Client: My target is an NlpC/P60 domain-containing protein: MVNYRSLTGKEFVYGAQDCFTLICDYYRLMGVLLPDFERPEDLETTSSIFLEQAEAYGFYEIDIAERRIGDVLIMRLMTRTPMHAAIYVGADKILHQRFNSLSAVEPFGRYYRQSVAAVYRYATGDVSR

The starting design is an antibody Fv: VH: QVQLQESGPGLVKPSETLSLTCTVSGFSFSNYGWHWVRQAPGKGLEWLGVIYSDGRATYNTPFTSRLTISVDTSKNQFSLKLSSVTAADTAVYYCARSHKGYFDHWGQGTLVTVSS VL: EIVLTQSPDFQSVTPKEKVTITCRASQSVSTYLHWYQQKPDQSPKLLIKHASTLMSGIPSRFSGSGSGTDFTLTINSLEAEDAATYYCQQALDLPRTFGQGTKLEIK

Structure prediction before any mutation:
């Protein structure tokens, strides 16, 4: 189990402390270095690139009902930057960095559940085919 | 056109293994879930489990000790084996495809009767 | 396990009437609730996904509503071909579960 406590309470900084960097930091705690990723001005574009290249990054899609700790939830929020990413941390909670907000663990409540567009799981080095 | 078709013996003796195959045509196996769902005569639908093209499977809790679902992507098939069957396993067995949790395509179903 | 309870279990209905079928979940499933129609001796057919999205090719007399725990399937002017059993299904948590079914018959 990843101790993600050090990843909470951080101020939002586009490209340096945003929803994608939080995912990278979480996976770094597991000893996984996700690919470097250029940041455009628009976080929606960044989220689209992750969604489009998830298999190349070592992820595969999971049904929301099969979600487990560490899975990445791709969301389409009702905000200025609608494409969003969070980590499922178990017990119906998510770890994420919202625009202009501190990174936090929040309940995976109704708003976030209905916003999910995809769920991805990291293949722990056993993609052989 | 996406099509799913169940095949296998319609009669199985108690304590033996029920074995079914679903043949899939009309699309790629990737990016979908491949399920078995059953329906006892006059009863409702019961989800048994799912498999993905990479061989990952998840089973409904009552079946974890008796059920194996497998996939052969080269043949466009996935299969069910249910061991130690009893009369309670008599049902119509459906294969189905899921996308994001809903079952958008179903096979025609095959009745399997467990009887001496 | 999320239990889905449908009401009614059975209803005998006159053509052209409005029919309402409810599905109540034992805990919130958000909008991860889907509706199926099963005619006698046929496999289920997906009518509505995500509580309210009508599938392509399904007549507009069918509609769905609700979120959370309380969901409704409505048939606004019943036709004879709508005689079937209807099931709700949740896809938020494992195991995937179905309601017990609602059988509609034509008077």

How does it sit?

Consultant: It gathers around a target loop. Heavy-chain Tyr52 hydrogen-bonds to target Glu66, while the heavy-chain Gly101 backbone and light-chain Arg96 hold target Asp63. Light-chain Tyr32, Leu94 and Asp93 meet target Ile64, Ala65 and Arg67, respectively. Numbering is sequential along each chain. All structures and outcomes here are computed, not measured.

Client: Light-chain Leu92 rests against target Arg113, and its backbone bonds to Arg67. Does the L92F candidate bind more tightly than this baseline?

Consultant: No, about as tightly in the prediction, so leucine stays. Phenylalanine keeps those contacts and adds target Ile64 and Phe108. Other contacts form too, but heavy-chain Gly101 loses its bond to target Asp63, perhaps offsetting the gains.

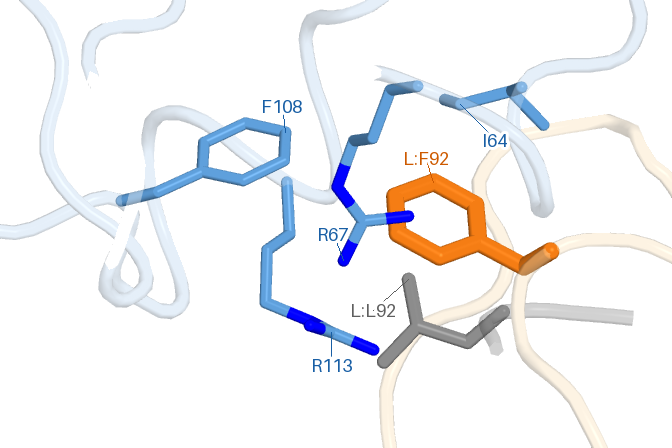
Light-chain L92F, with the old side chain gray, the new one orange, and target Ile64, Arg67, Phe108 and Arg113 blue. Throughout, dashed lines are the polar contacts of just the one model drawn; the text counts only contacts that most of the models share.

Client: Heavy-chain Gly101 meets target Asp63 through its backbone. Your verdict on G101R: tighter, looser or the same?

Consultant: Far looser, by prediction. No reliable pose emerges, so I can only suspect that arginine lacks room against the target loop.

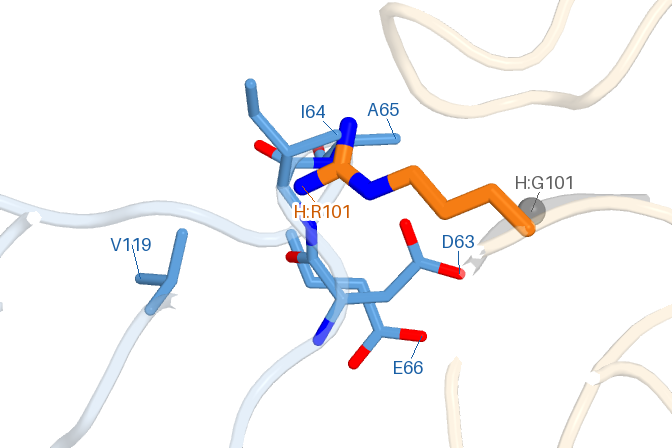
Heavy-chain G101R laid onto the baseline pose, near target Asp63, Ile64, Ala65 and Glu66.

Client: Light-chain Leu94 lies against target Ala65 and Glu66. Could you check whether L94F makes a stronger partner?

Consultant: A weaker one is predicted, and its placement is uncertain. The ring may be too bulky here.

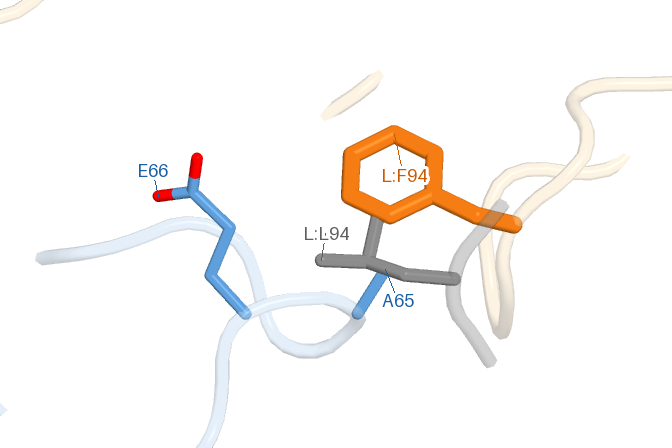
Light-chain L94F beside target Ala65 and Glu66.

Client: Light-chain Ala91 only grazes target Asp63, Ile64 and Ala65. Is A91T an improvement?

Consultant: Yes, a predicted improvement, and it becomes the baseline. Threonine makes equally faint contact, but light-chain Asp93 and Arg96 gain salt bridges to target Arg113 and Glu66, respectively, while heavy-chain Tyr52 loses its hydrogen bond to that glutamate. The small branched side chain may help position its own loop.

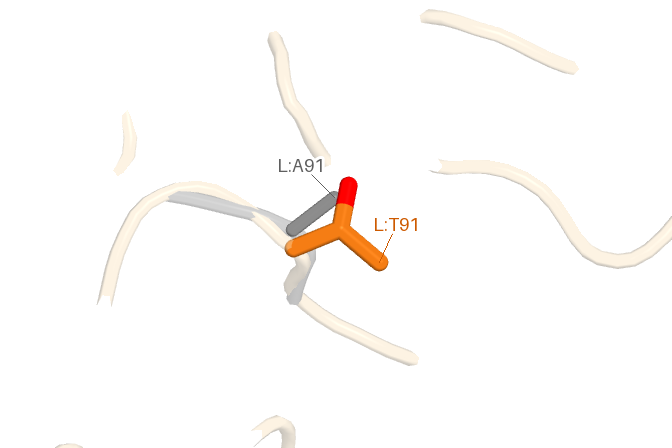
Light-chain A91T, with no target residue close enough to draw.

Client: Light-chain Tyr32 leans on target Ile64. Does Y32H bind more tightly than the baseline?

Consultant: No, less tightly in the model. Histidine still meets Ile64, and light-chain Arg96 adds packing against target Glu66, so the contacts don't explain the drop. A smaller, more polar ring may cover isoleucine less well.

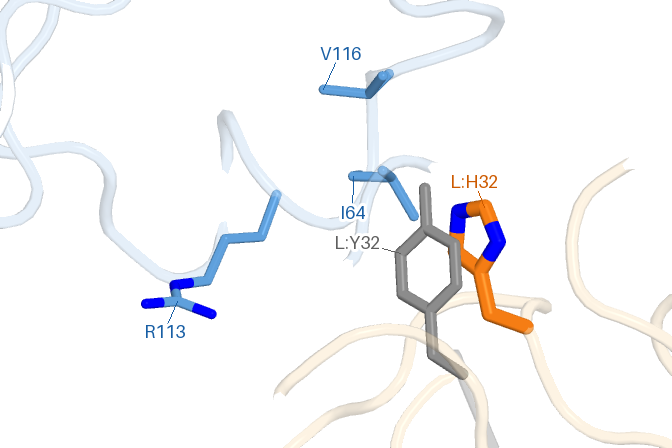
Light-chain Y32H near target Ile64, Arg113 and Val116.

Client: Light-chain Asp93 pairs with target Arg67 and Arg113, close to the target's like-charged Asp92. Changing it along with that tyrosine gives light-chain Y32H/D93E. What is the verdict?

Consultant: Looser, as computed. Glutamate keeps the same charged neighbours, and histidine still touches target Ile64. Light-chain Leu92 loses its packing against target Arg113, and heavy-chain Arg56 approaches target Arg68. D93E apparently fails to rescue Y32H.

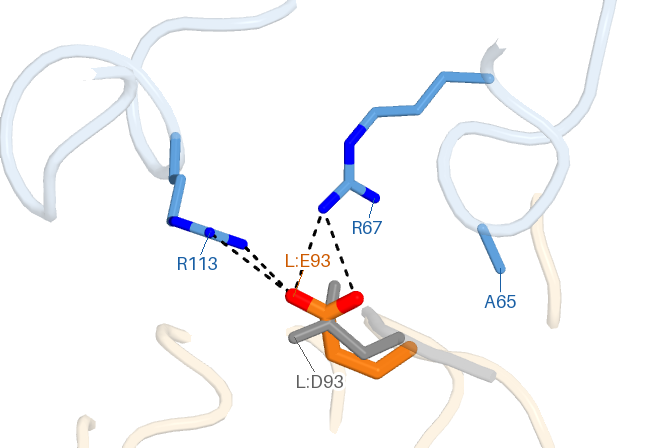
Light-chain D93E near target Ala65, Arg67 and Arg113.

Client: Would light-chain Y32D, replacing the ring against target Ile64, give a stronger partner?

Consultant: No, a weaker one is expected. Aspartate scarcely reaches Ile64. Together with the histidine result, this suggests that the greasy target side chain prefers a broad ring over it.

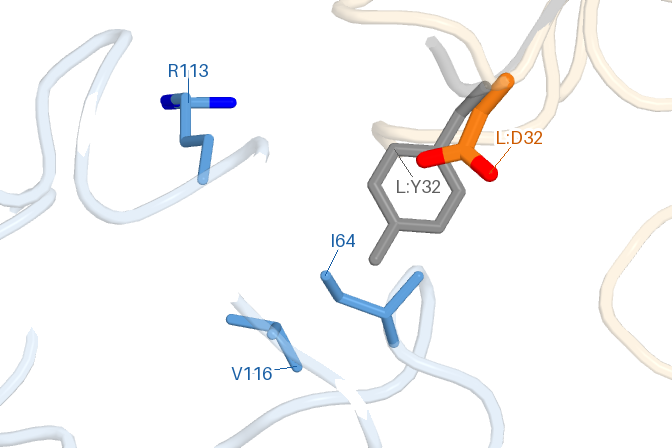
Light-chain Y32D near target Ile64, Arg113 and Val116.

Client: Light-chain Thr91 just brushes target Asp63, Ile64 and Ala65. Does T91Y improve on the baseline?

Consultant: No, it's a predicted step backward. Tyrosine makes little contact and the pose shifts. Target Glu66 bonds to heavy-chain Tyr52 instead of Thr58, and heavy-chain Arg56 nears target Arg68. There seems to be room for threonine, but not for a large ring.

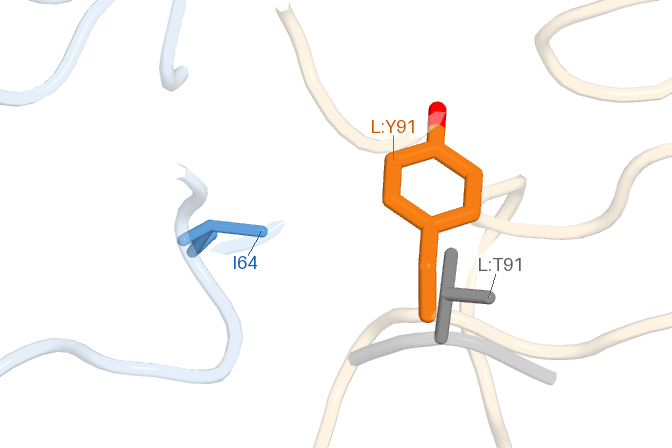
Light-chain T91Y beside target Ile64.

Client: Light-chain Leu94 now rests on target Ala65. Does the L94W candidate bind more tightly?

Consultant: No, far less tightly by prediction, with no dependable pose. Both aromatic replacements fare poorly, the larger more so, which suggests a size limit.

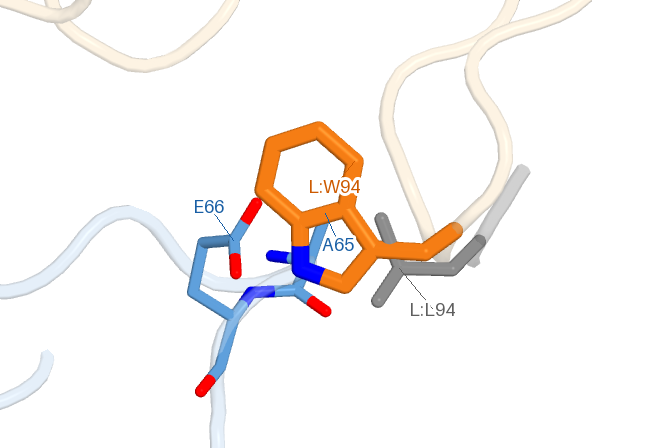
Light-chain L94W laid onto the baseline pose, beside target Ala65 and Glu66.

Client: Heavy-chain Tyr52 lies against target Glu66, and heavy-chain Ser98 skims target Asp63. Is Y52I/S98T tighter, looser or the same?

Consultant: Looser, in the model. Isoleucine only grazes target Ile62, Glu66 and Arg121, and threonine still hardly meets Asp63. Heavy-chain Asp54 gains a salt bridge to target Arg121, but heavy-chain Thr58 lets go of target Glu66, and light-chain Leu92 of target Ile64. Losing the ring may matter, though neither mutation is tested alone.

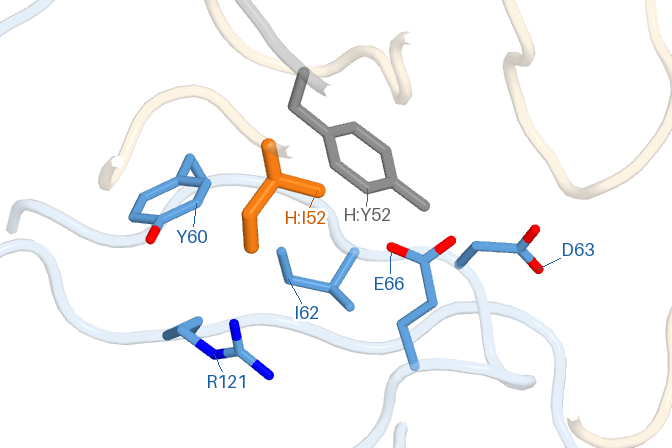
Heavy-chain Y52I among target Tyr60, Ile62, Asp63, Glu66 and Arg121.

Client: Heavy-chain Thr58 hydrogen-bonds to target Glu66. Light-chain Ser30 touches target Arg113 and Gln114, bonding to the latter's backbone. Could you check whether T58R/S30Q makes a stronger partner?

Consultant: A much weaker one is predicted, and it has no trustworthy placement. Either longer side chain might disrupt a close polar contact, but their effects can't be separated.

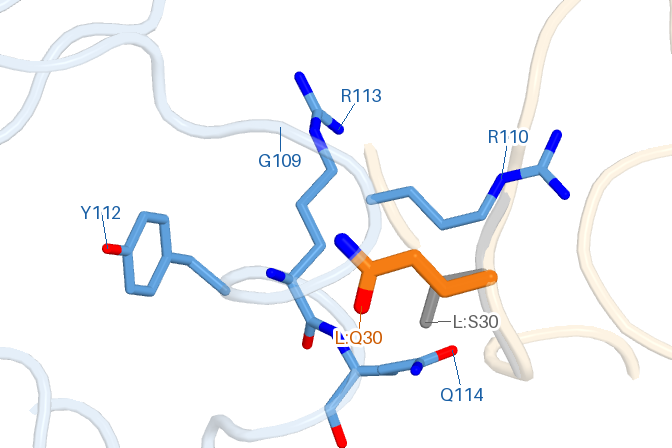
Light-chain S30Q laid onto the baseline pose, near target Arg110, Tyr112, Arg113 and Gln114.

Client: Heavy-chain Arg56 sits near like-charged target Arg121, while light-chain Asp93 bridges target Arg67 and Arg113, near target Asp92. Is R56D/D93E an improvement?

Consultant: Yes, a large predicted improvement, and both mutations join A91T in the baseline. Heavy-chain Asp56 forms salt bridges with target Arg68 and Arg121. Light-chain Glu93 keeps its bridges and is no longer close to target Asp92. Heavy-chain Asn31 and Val50 pick up target Glu61 and Glu66, respectively, though heavy-chain Thr58 loses its bond. Turning repulsion into attraction is a plausible cause, but R56D is never tested alone, so the credit belongs to the pair.

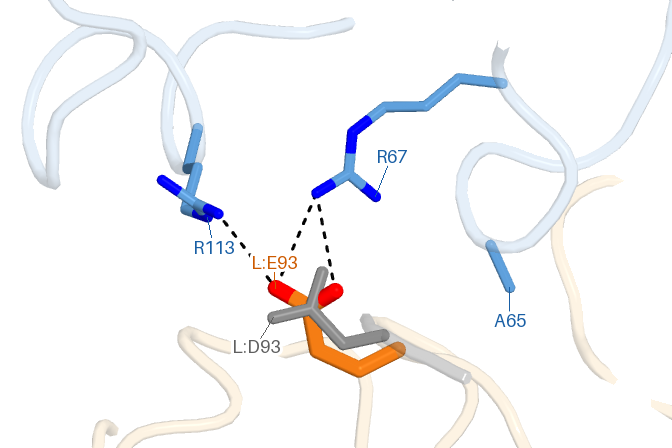
Light-chain D93E beside target Ala65, Arg67 and Arg113.

Client: Heavy-chain Gly101 still bonds to target Asp63, and light-chain Val29 has no consistent target contact. Does G101R/V29I bind more tightly than the new baseline?

Consultant: No, far less tightly, as modelled. There is no reliable pose to inspect, but the earlier result makes arginine the suspect.

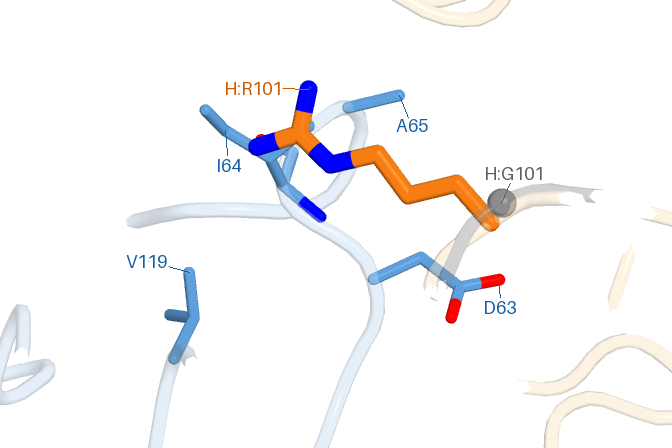
Heavy-chain G101R laid onto the baseline pose, near target Asp63, Ile64, Ala65 and Val119.

Client: And your verdict on heavy-chain G101R alone in this baseline, at that same contact with target Asp63?

Consultant: Far looser by prediction, again without a settled pose. Arginine is enough to do the damage without light-chain V29I, probably because the backbone must approach the target closely.

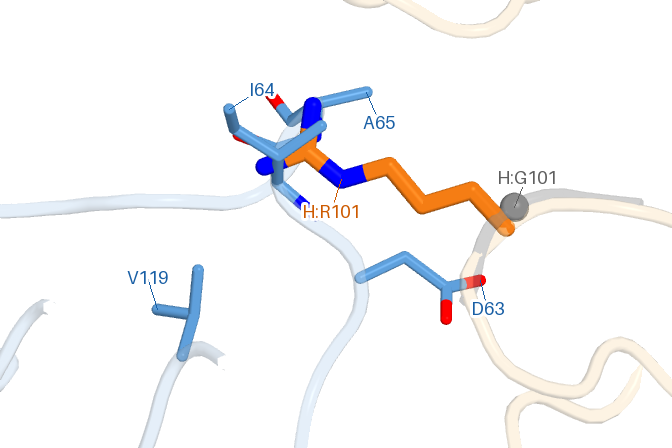
Heavy-chain G101R overlaid on the baseline pose, with target Asp63, Ile64, Ala65 and Val119.

Client: Light-chain Arg96 lies against target Asp63 and forms salt bridges with it and Glu66. Does R96L give the target a stronger partner?

Consultant: No, a weaker one is computed. Leucine merely brushes target Ala65. Heavy-chain Tyr52 gains a hydrogen bond to target Asp63, which seems too little to replace a positive charge between two acids.

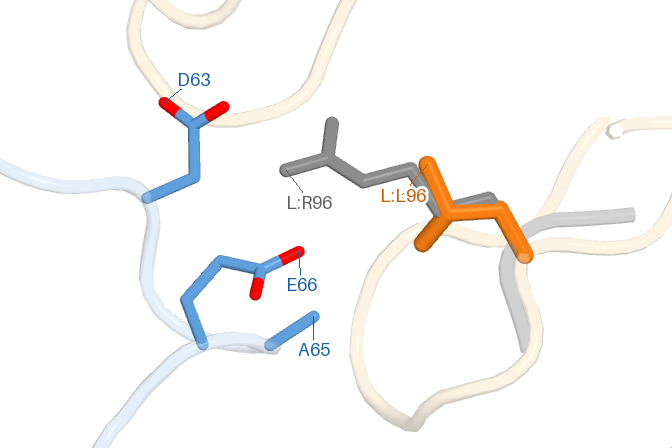
Light-chain R96L near target Asp63, Ala65 and Glu66.

Client: Which design comes out best overall?

Consultant: The one carrying heavy-chain R56D and light-chain A91T/D93E. It is predicted to bind far better than the start, with a confidently modelled interface.

Its sequence is: VH: QVQLQESGPGLVKPSETLSLTCTVSGFSFSNYGWHWVRQAPGKGLEWLGVIYSDGDATYNTPFTSRLTISVDTSKNQFSLKLSSVTAADTAVYYCARSHKGYFDHWGQGTLVTVSS VL: EIVLTQSPDFQSVTPKEKVTITCRASQSVSTYLHWYQQKPDQSPKLLIKHASTLMSGIPSRFSGSGSGTDFTLTINSLEAEDAATYYCQQTLELPRTFGQGTKLEIK

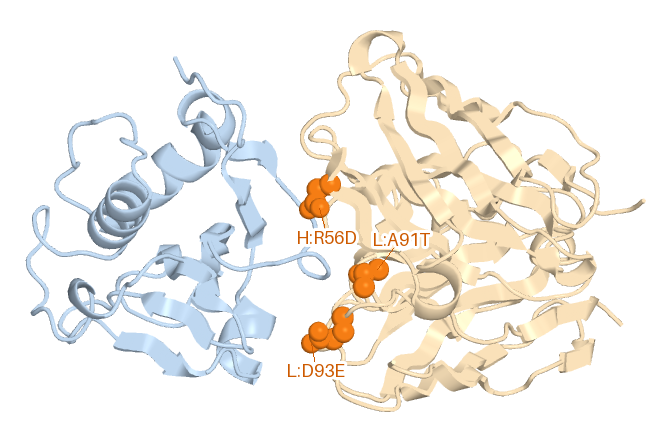
The whole final complex, with the target pale blue, the binder pale orange, and heavy-chain R56D and light-chain A91T/D93E as orange spheres.

Client: So what does this target want from a binder?

Consultant: The predictions favor matched charges around the target loop from Ile62 to Arg68. That means an acid at heavy-chain 56 facing target Arg68 and Arg121, another at light-chain 93 facing target Arg67 and Arg113, and light-chain Arg96 between target Asp63 and Glu66.

For packing, they favor light-chain Tyr32 over target Ile64, light-chain Leu94 against target Ala65 and, less certainly, heavy-chain Tyr52 against target Glu66. Light-chain 92 accepts leucine or phenylalanine, light-chain 91 does best with threonine among the residues tried, and heavy-chain 101 is best left as glycine, its backbone bonded to target Asp63.

They disfavor arginine at heavy-chain 101, large rings at light-chain 91 or 94, smaller polar residues at light-chain 32, removing the charge at light-chain 96, and lengthening heavy-chain Thr58 and light-chain Ser30 together.